# Mutating a minibinder against a Massilia DUF2846 protein

The target is a DUF2846 domain-containing protein from Massilia.

Target sequence: MPSFRYLLSPLAACVLLSGCLMNSTRALPTGGAPNFWRAVVVYGIGVEGNREAQGLSVHLEQYSLADQAITGGCLFYNRTEASILSAPGQVQYVAFDVPAGSYAYGRINDAPPGKATAFIAPAGHTVYLGDFIYNREKRMELRRDLKTFEQARKQALPDLKDEITLAETQTVAQPRPFLCAP

Starting binder sequence: GPVWRVPNVSSLEELEEVLRENGFRSLDDFIETIKRVEGVKEVKMIPKPDMFGRIDYFFIPVR

Structure prediction before any mutation:
């Protein structure tokens, strides 16, 4: 992308006036697929038992493996977000079109303290991350069974036609908080 | 509208630490600063937790 140094001020002003972080992730459009520069990430969300977990969400944040930190900042904060809308015991599947790279989520119960998992989302690929399940023991569990997902796929995501592989993972430093003023 | 944000917070103590790192004396000082900058008498602090126990804090000026 060519640099437009003399145009930078109007672009920065537009972002500040909106009061929102720019986010280049989006729900995968009907019939969509990853292009050369982007990836598709697919994951499940569920709650087991008779739990009051509606309105809770799962965030995946673009992550720099080199810096061991969330990529970007207050102007650009690439994250997926999916809220639990399904009844307990049902897995809701979501798909996002995202900039290619790595994406991390918060600590799961079996991770070492201060650590999280990052998923690798290569350009031009569609990857399945797993099912994020808040289980009966009040613990976040990640279930990474591609065959179970493939069985649910046609009903849950009928327009998703791509070959889907299980995302590779790395253990990373837990994402840290930051302050954004408009 | 102009919403002030602190994403990925694990506790109120960590929120206070982030605010101090950014030059605010306390959460109360931060809220009073928002009131002054935005010209409002009230700021709503809305926590938005995720399934991992992390909280995004949104501070919304009430006009």
């Amino acid at each position: 992308m060519p640099s437009f140094r003399y145009l930078l001020s109007p672009l920065a002003a537009c972002v500040l006036l909106s009061g929102c972080l720019m986010n280049s992730t989006r729900a995968l459009p009907t019939g969509g697929a990853p292009n050369f520069w982007r990836a598709v990430v697919v994951y499940g969300i569920g709650v087991e038992g008779n739990r009051e977990a509606q309105g809770l969400s799962v965030h995946l944040e673009q992550y720099s493996l080199a810096d061991q930190a969330i990529t970007g900042g207050c102007l650009f904060y690439n994250r997926t977000e999916a809220s639990i809308l399904s009844a307990p015991g049902q897995v809701q599947y979501v798909a996002f079109d995202v900039p290619a790279g790595s994406y991390a989520y918060g600590r799961i119960n079996d991770a070492p303290p201060g650590k999280a998992t990052a998923f690798i989302a290569p350009a031009g690929h569609t990857v399945y991350l797993g099912d994020f399940i808040y289980n009966r023991e009040k613990r976040m569990e990640l279930r990474r069974d591609l065959k179970t997902f493939e069985q649910a796929r046609k009903q849950a995501l009928p327009d998703l036609k791509d070959e889907i592989t299980l995302a590779e993972t790395q253990t990373v430093a837990q994402p840290r908080p930051f302050l954004c003023a408009p | 509208g102009p919403v002030w944000r602190v994403p990925n917070v694990s506790s109120l103590e960590e929120l206070e630490e982030v605010l101090r790192e950014n030059g605010f004396r306390s959460l109360d000082d931060f809220i009073e600063t928002i009131k002054r900058v935005e010209g409002v008498k009230e700021v709503k602090m809305i926590p938005k937790p995720d399934m991992f126990g992390r909280i995004d804090y949104f501070f919304i000026p009430v006009r």

All structures and changes in binding described here come from computation, not measurement.

Round 1. R5→E + F52→Y is predicted to weaken binding greatly, so the starting design remains the incumbent, the best so far. Binder R5 hydrogen-bonds to the target backbone at G19 and C180, while binder F52 sits among target V58, Y105, G106, F132 and M140. The variant cannot be placed reliably, leaving it unclear whether the reversed charge or the added hydroxyl is responsible.

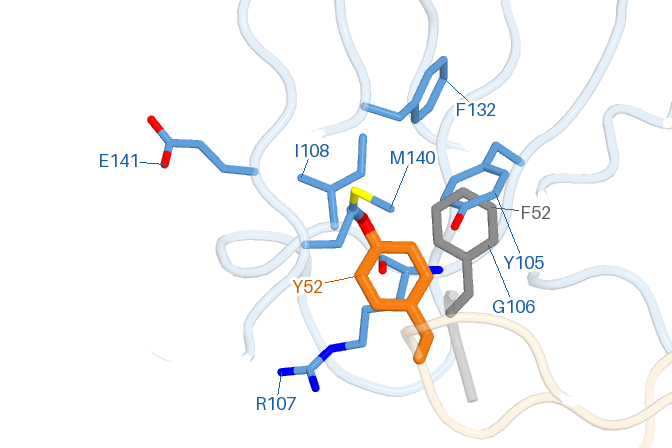
F52→Y near target Y105, F132 and M140, with the old side chain gray, the new one orange and target residues blue. Each close-up shows one of several predicted models, with close polar atoms joined by dashes; the text follows the consensus of the predictions, so the two can differ.

Round 2. N8→W is disfavored by the calculation. The binder's loop asparagine hydrogen-bonds to target E61 and Y77. Tryptophan may be too bulky here, though there is no dependable model of the complex to confirm it.

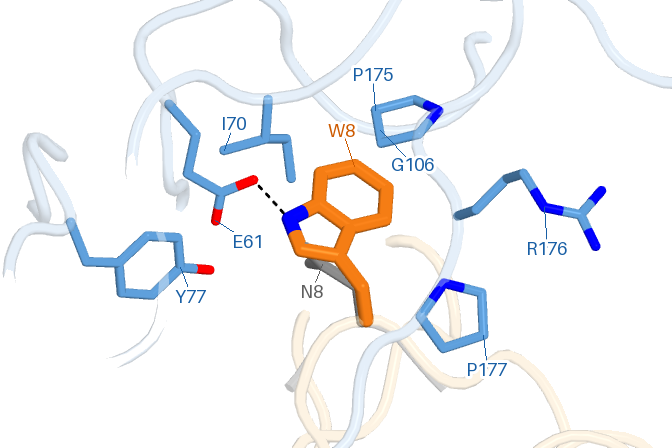
N8→W beside target E61, I70 and Y77.

Round 3. P2→Y is predicted to strengthen binding and joins the incumbent. The proline, near the binder's N-terminus, rests against target P182, whereas tyrosine only grazes it. The contacts do not explain the gain.

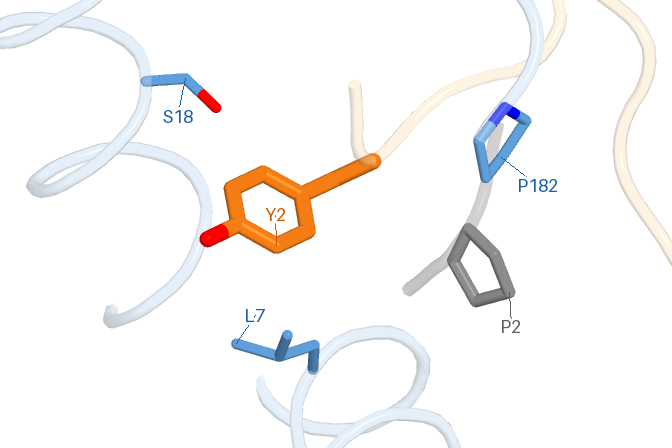
P2→Y near target L7, S18 and P182, with the old binder laid onto the new pose.

Round 4. With G1→M + N22→R, predicted affinity falls sharply. Binder G1 hardly reaches target P182, while N22, in the binder's first helix, lies against target L179. A long, charged arginine may suit that leucine poorly, but the variant's placement is uncertain and neither mutation is tested alone.

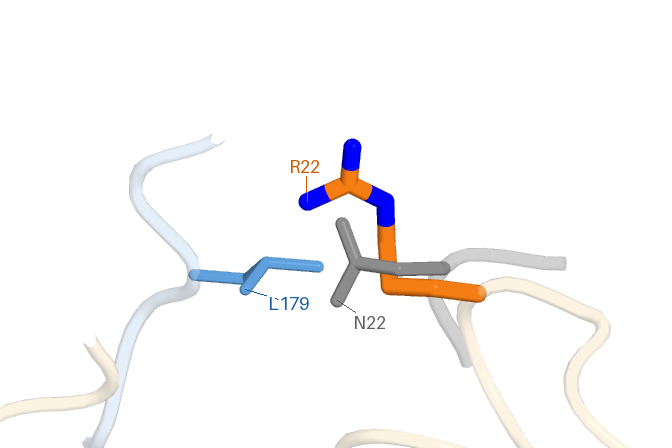
N22→R next to target L179.

Round 5. For N8→L + F24→L, the predicted effect is positive, and both are kept. Binder position 8 trades its hydrogen bonds for packing against target E61, I70, R176 and P177. The smaller side chain at binder position 24 only brushes target L179, and binder K48 loses its salt bridge to target E81. The new packing may outweigh these losses, though either mutation could supply the gain.

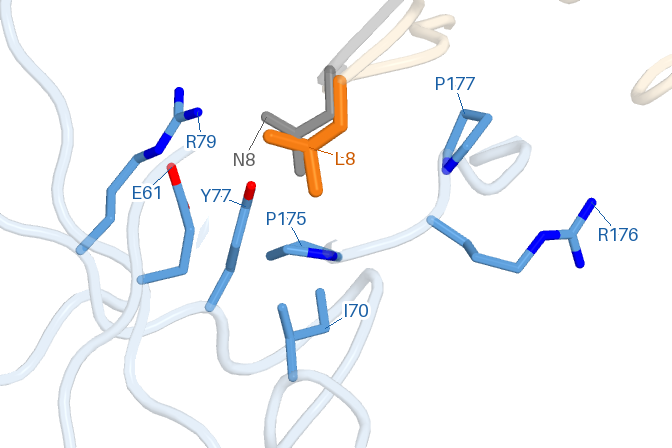
N8→L among target E61, I70, R176 and P177.

Round 6. The P7→Y + R54→Q variant is predicted to bind more tightly and becomes the incumbent. In the binder's first strand, tyrosine keeps proline's contacts with target Y77 and F178 and also reaches C180. It adds a backbone hydrogen bond to target F178, plausibly because it has the amide hydrogen that proline lacks. In the third strand, binder Q54 stays against target G106 but gives up arginine's salt bridge to E61. Better strand pairing could explain the result, although the two mutations are not separated.

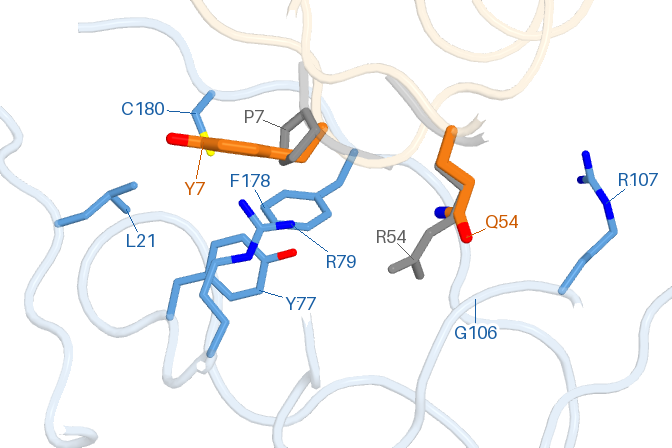
P7→Y + R54→Q with target Y77, G106, F178 and C180.

Round 7. Y7→I + S10→W is strongly disfavored by the calculation. Isoleucine preserves the backbone bond to target F178 but no longer meets C180. In the adjoining binder loop, tryptophan replaces serine's hydrogen bond to target R107 with packing against G106, R107 and Q174. Either loss may matter.

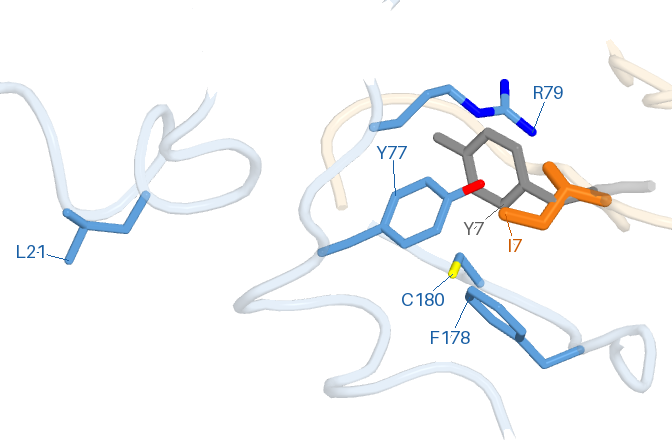
Y7→I near target Y77, F178 and C180.

Round 8. W4→Q + R5→F is predicted to weaken binding substantially. In the binder's first strand, W4 covers target A181 and P182, and R5 pairs with the backbone of target C180. No trustworthy arrangement emerges for the variant, but removing tryptophan's broad ring may loosen this end of the strand.

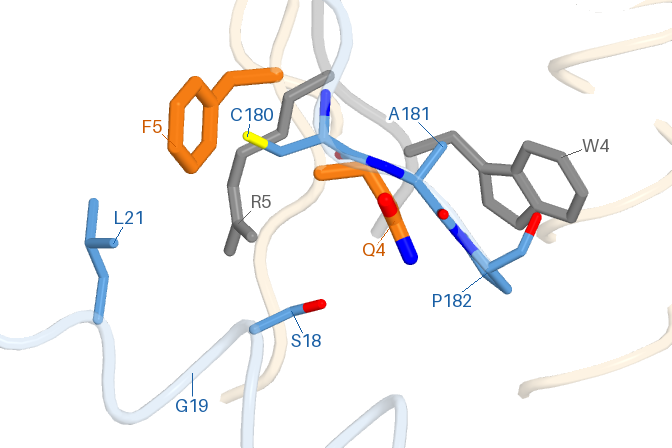
W4→Q + R5→F alongside target C180, A181 and P182.

Round 9. After V9→G + E21→P, predicted affinity falls steeply. Binder V9 only skims target P177, while binder E21 forms a salt bridge with target R176. Proline removes that charge and may disrupt the first helix, and glycine may slacken the loop. With no reliable bound structure, both ideas remain conjecture.

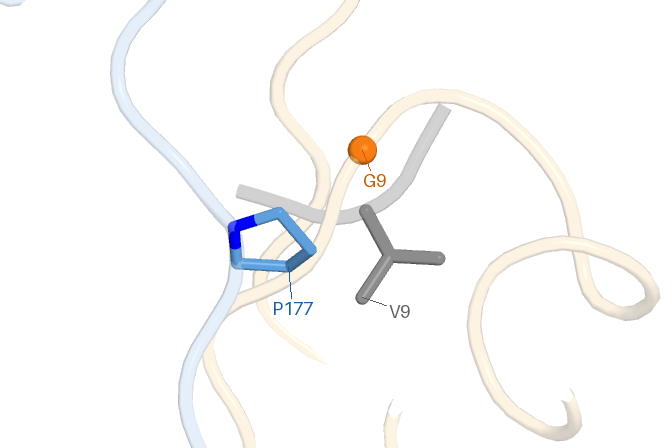
V9→G near target P177, with the variant laid onto the earlier design's pose.

Round 10. Y7→S + L8→N has a strongly negative predicted effect. Serine keeps the backbone bond and packing with target F178 but loses Y77 and C180. The restored asparagine hydrogen-bonds to target E61, which apparently does not make up for what the pair removes.

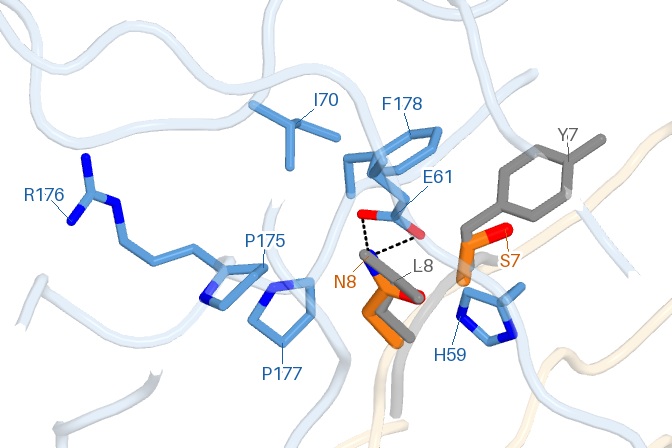
Y7→S + L8→N with target E61, I70, P177 and F178.

Round 11. The Y7→Q + P49→S variant is predicted to bind more weakly. Glutamine retains tyrosine's contacts except for target C180. In the binder's second strand, P49 sits against target L56, which serine scarcely reaches. Thinner packing at either site could account for the decline.

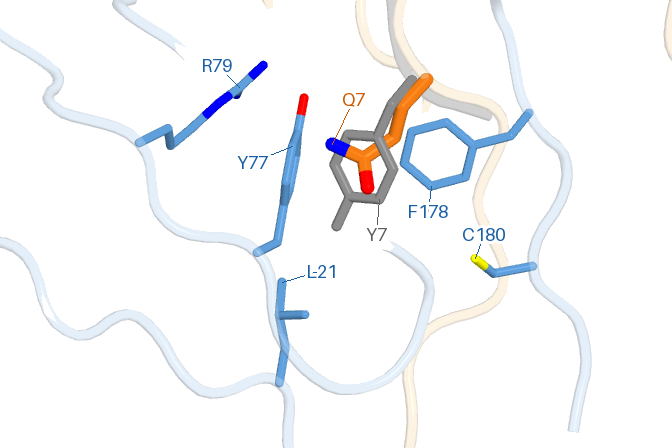
Y7→Q beside target Y77, F178 and C180.

Round 12. Y7→W + F52→L is disfavored by the calculation. Tryptophan adds contacts with target L21 and R79 but misses C180. Leucine meets target Y105, R107 and M140, giving up phenylalanine's contacts with V58, G106, I108 and F132. This largely hydrophobic pocket may need the ring to fill it, though the tryptophan could also contribute.

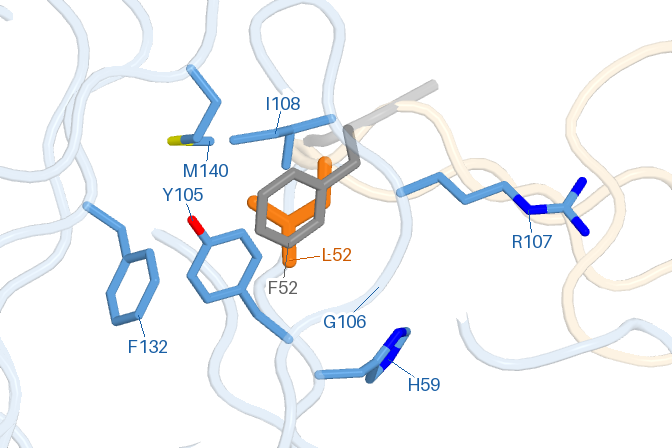
F52→L among target Y105, I108, F132 and M140.

Round 13. With Y7→S + S10→V, predicted affinity falls. Serine at binder position 7 again loses target Y77 and C180, and valine touches target R107 without a hydroxyl to bond to it. The backbone of binder L8 picks up a hydrogen bond to target R107, perhaps softening the loss.

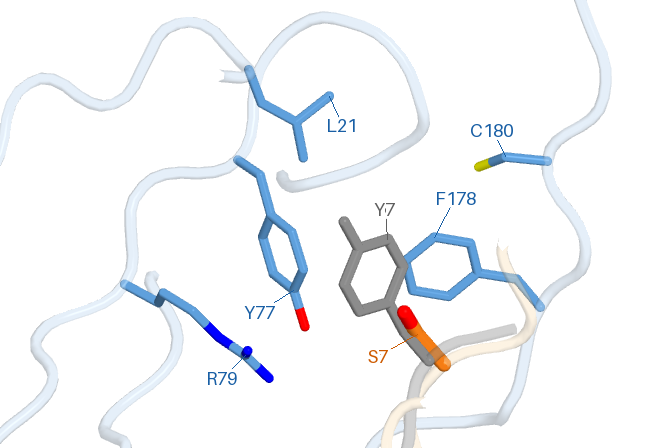
Y7→S near target Y77, F178 and C180.

Round 14. Y7→N is predicted to weaken binding greatly. The backbone bond and packing with target F178 survive, but contacts with Y77 and C180 disappear. Elsewhere, binder V18 and F52 lose target F178 and I108, respectively. Because this mutation stands alone, it suggests that the tyrosine side chain matters beyond backbone pairing.

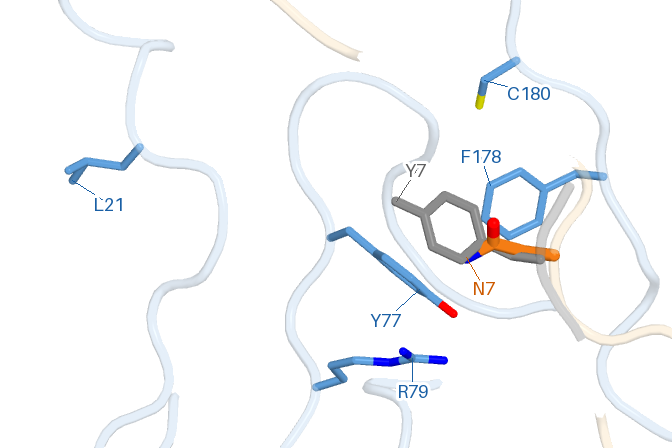
Y7→N next to target Y77, F178 and C180.

Round 15. For M51→D, the predicted effect is negative. The binder's loop methionine nestles among target V58, I84, Y134 and M140 and makes a backbone bond to S57. Aspartate keeps only Y134 of these, while gaining target L56 and a salt bridge to target R51. The charge pair seems a poor exchange for hydrophobic burial.

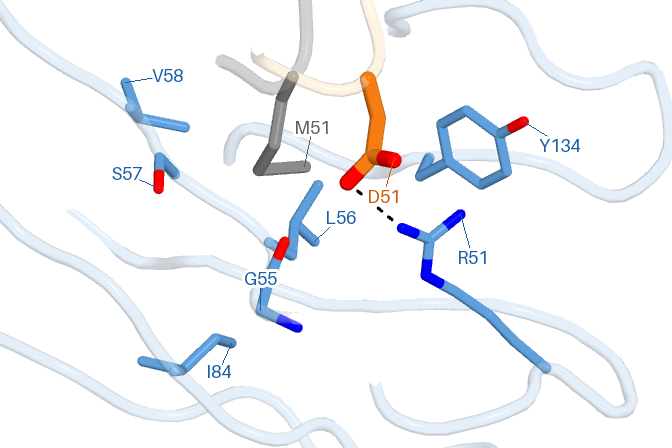
M51→D with target R51, V58, I84 and Y134.

Round 16. The V6→M + D56→N variant is predicted to bind far more weakly. In the binder's first strand, methionine engages target F178 and L179 more fully than valine. In the third, neutral asparagine loses aspartate's salt bridge to target R79. That loss is a plausible cause, but the bulkier methionine may also disturb the fit, since binder V18 and N22 lose contact with target F178 and L179.

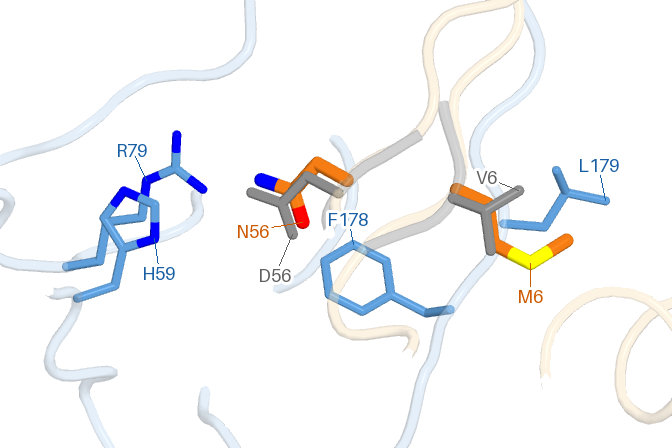
V6→M + D56→N with target H59, R79, F178 and L179.

Round 17. Y7→F + L8→P is heavily disfavored by the calculation. Phenylalanine drops the hydroxyl from the ring lying against target Y77, F178 and C180. Proline replaces a leucine with many light contacts and may distort the backbone next to the paired strand. The complex is too uncertain to tell these effects apart.

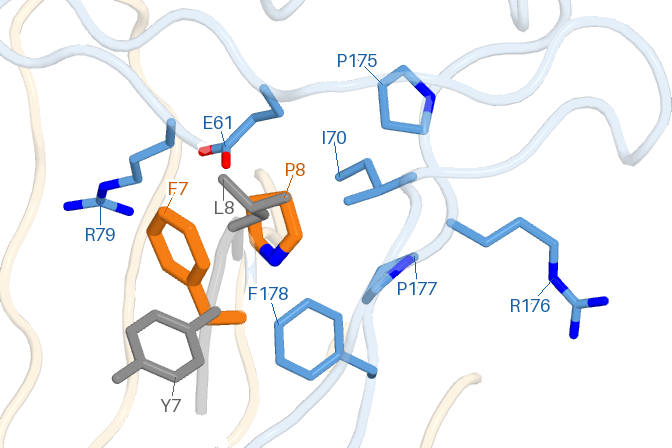
Y7→F + L8→P near target E61, I70, P177 and F178.

Round 18. With Y7→P + L8→N, predicted affinity falls sharply. These are the binder's starting residues. Asparagine recovers its hydrogen bonds to target E61 and Y77, but proline forfeits the backbone bond to target F178 and the contact with C180. Pairing and packing appear to be worth more here than the recovered polar contacts.

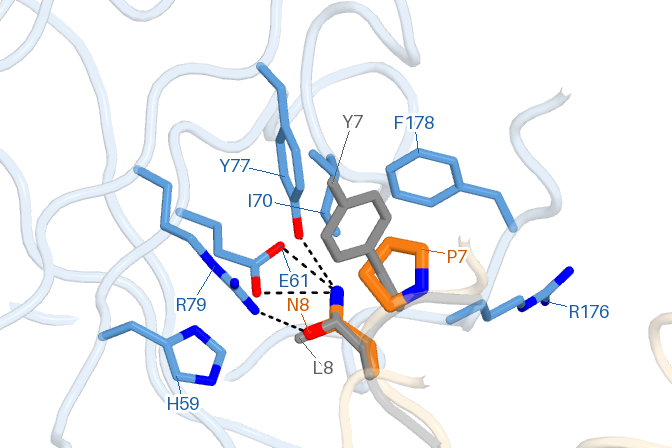
Y7→P + L8→N beside target E61, Y77 and F178.

The best design overall is the incumbent from round 6, carrying P2→Y + P7→Y + N8→L + F24→L + R54→Q. It is predicted to bind much more tightly than the start, and its interface is modelled with confidence.

Final binder sequence: GYVWRVYLVSSLEELEEVLRENGLRSLDDFIETIKRVEGVKEVKMIPKPDMFGQIDYFFIPVR

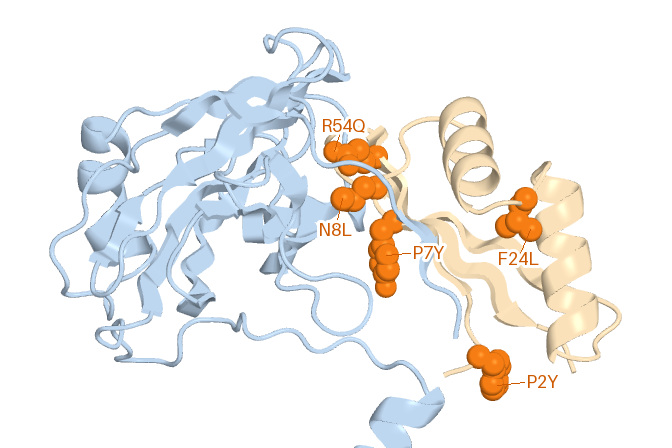
The whole final complex, with the target pale blue, the binder pale orange and side chains that differ from the start as orange spheres.

The predictions favor a binder whose first strand pairs with the target backbone at F178 and C180. They prefer tyrosine at binder position 7, spanning target Y77, F178 and C180, and a hydrophobic residue such as methionine over aspartate at binder position 51. Tyrosine at binder position 2 also helps, for no evident structural reason.

Paired mutations give less direct support for other binder residues: aromatic F52 in the pocket around target F132, W4 over target A181 and P182, leucine at position 8, the S10 hydroxyl at target R107, and acidic E21 and D56 opposite target R176 and R79. The calculations argue against small polar residues at binder position 7 and tryptophan at 8, and more tentatively against proline at 7, 8 or 21.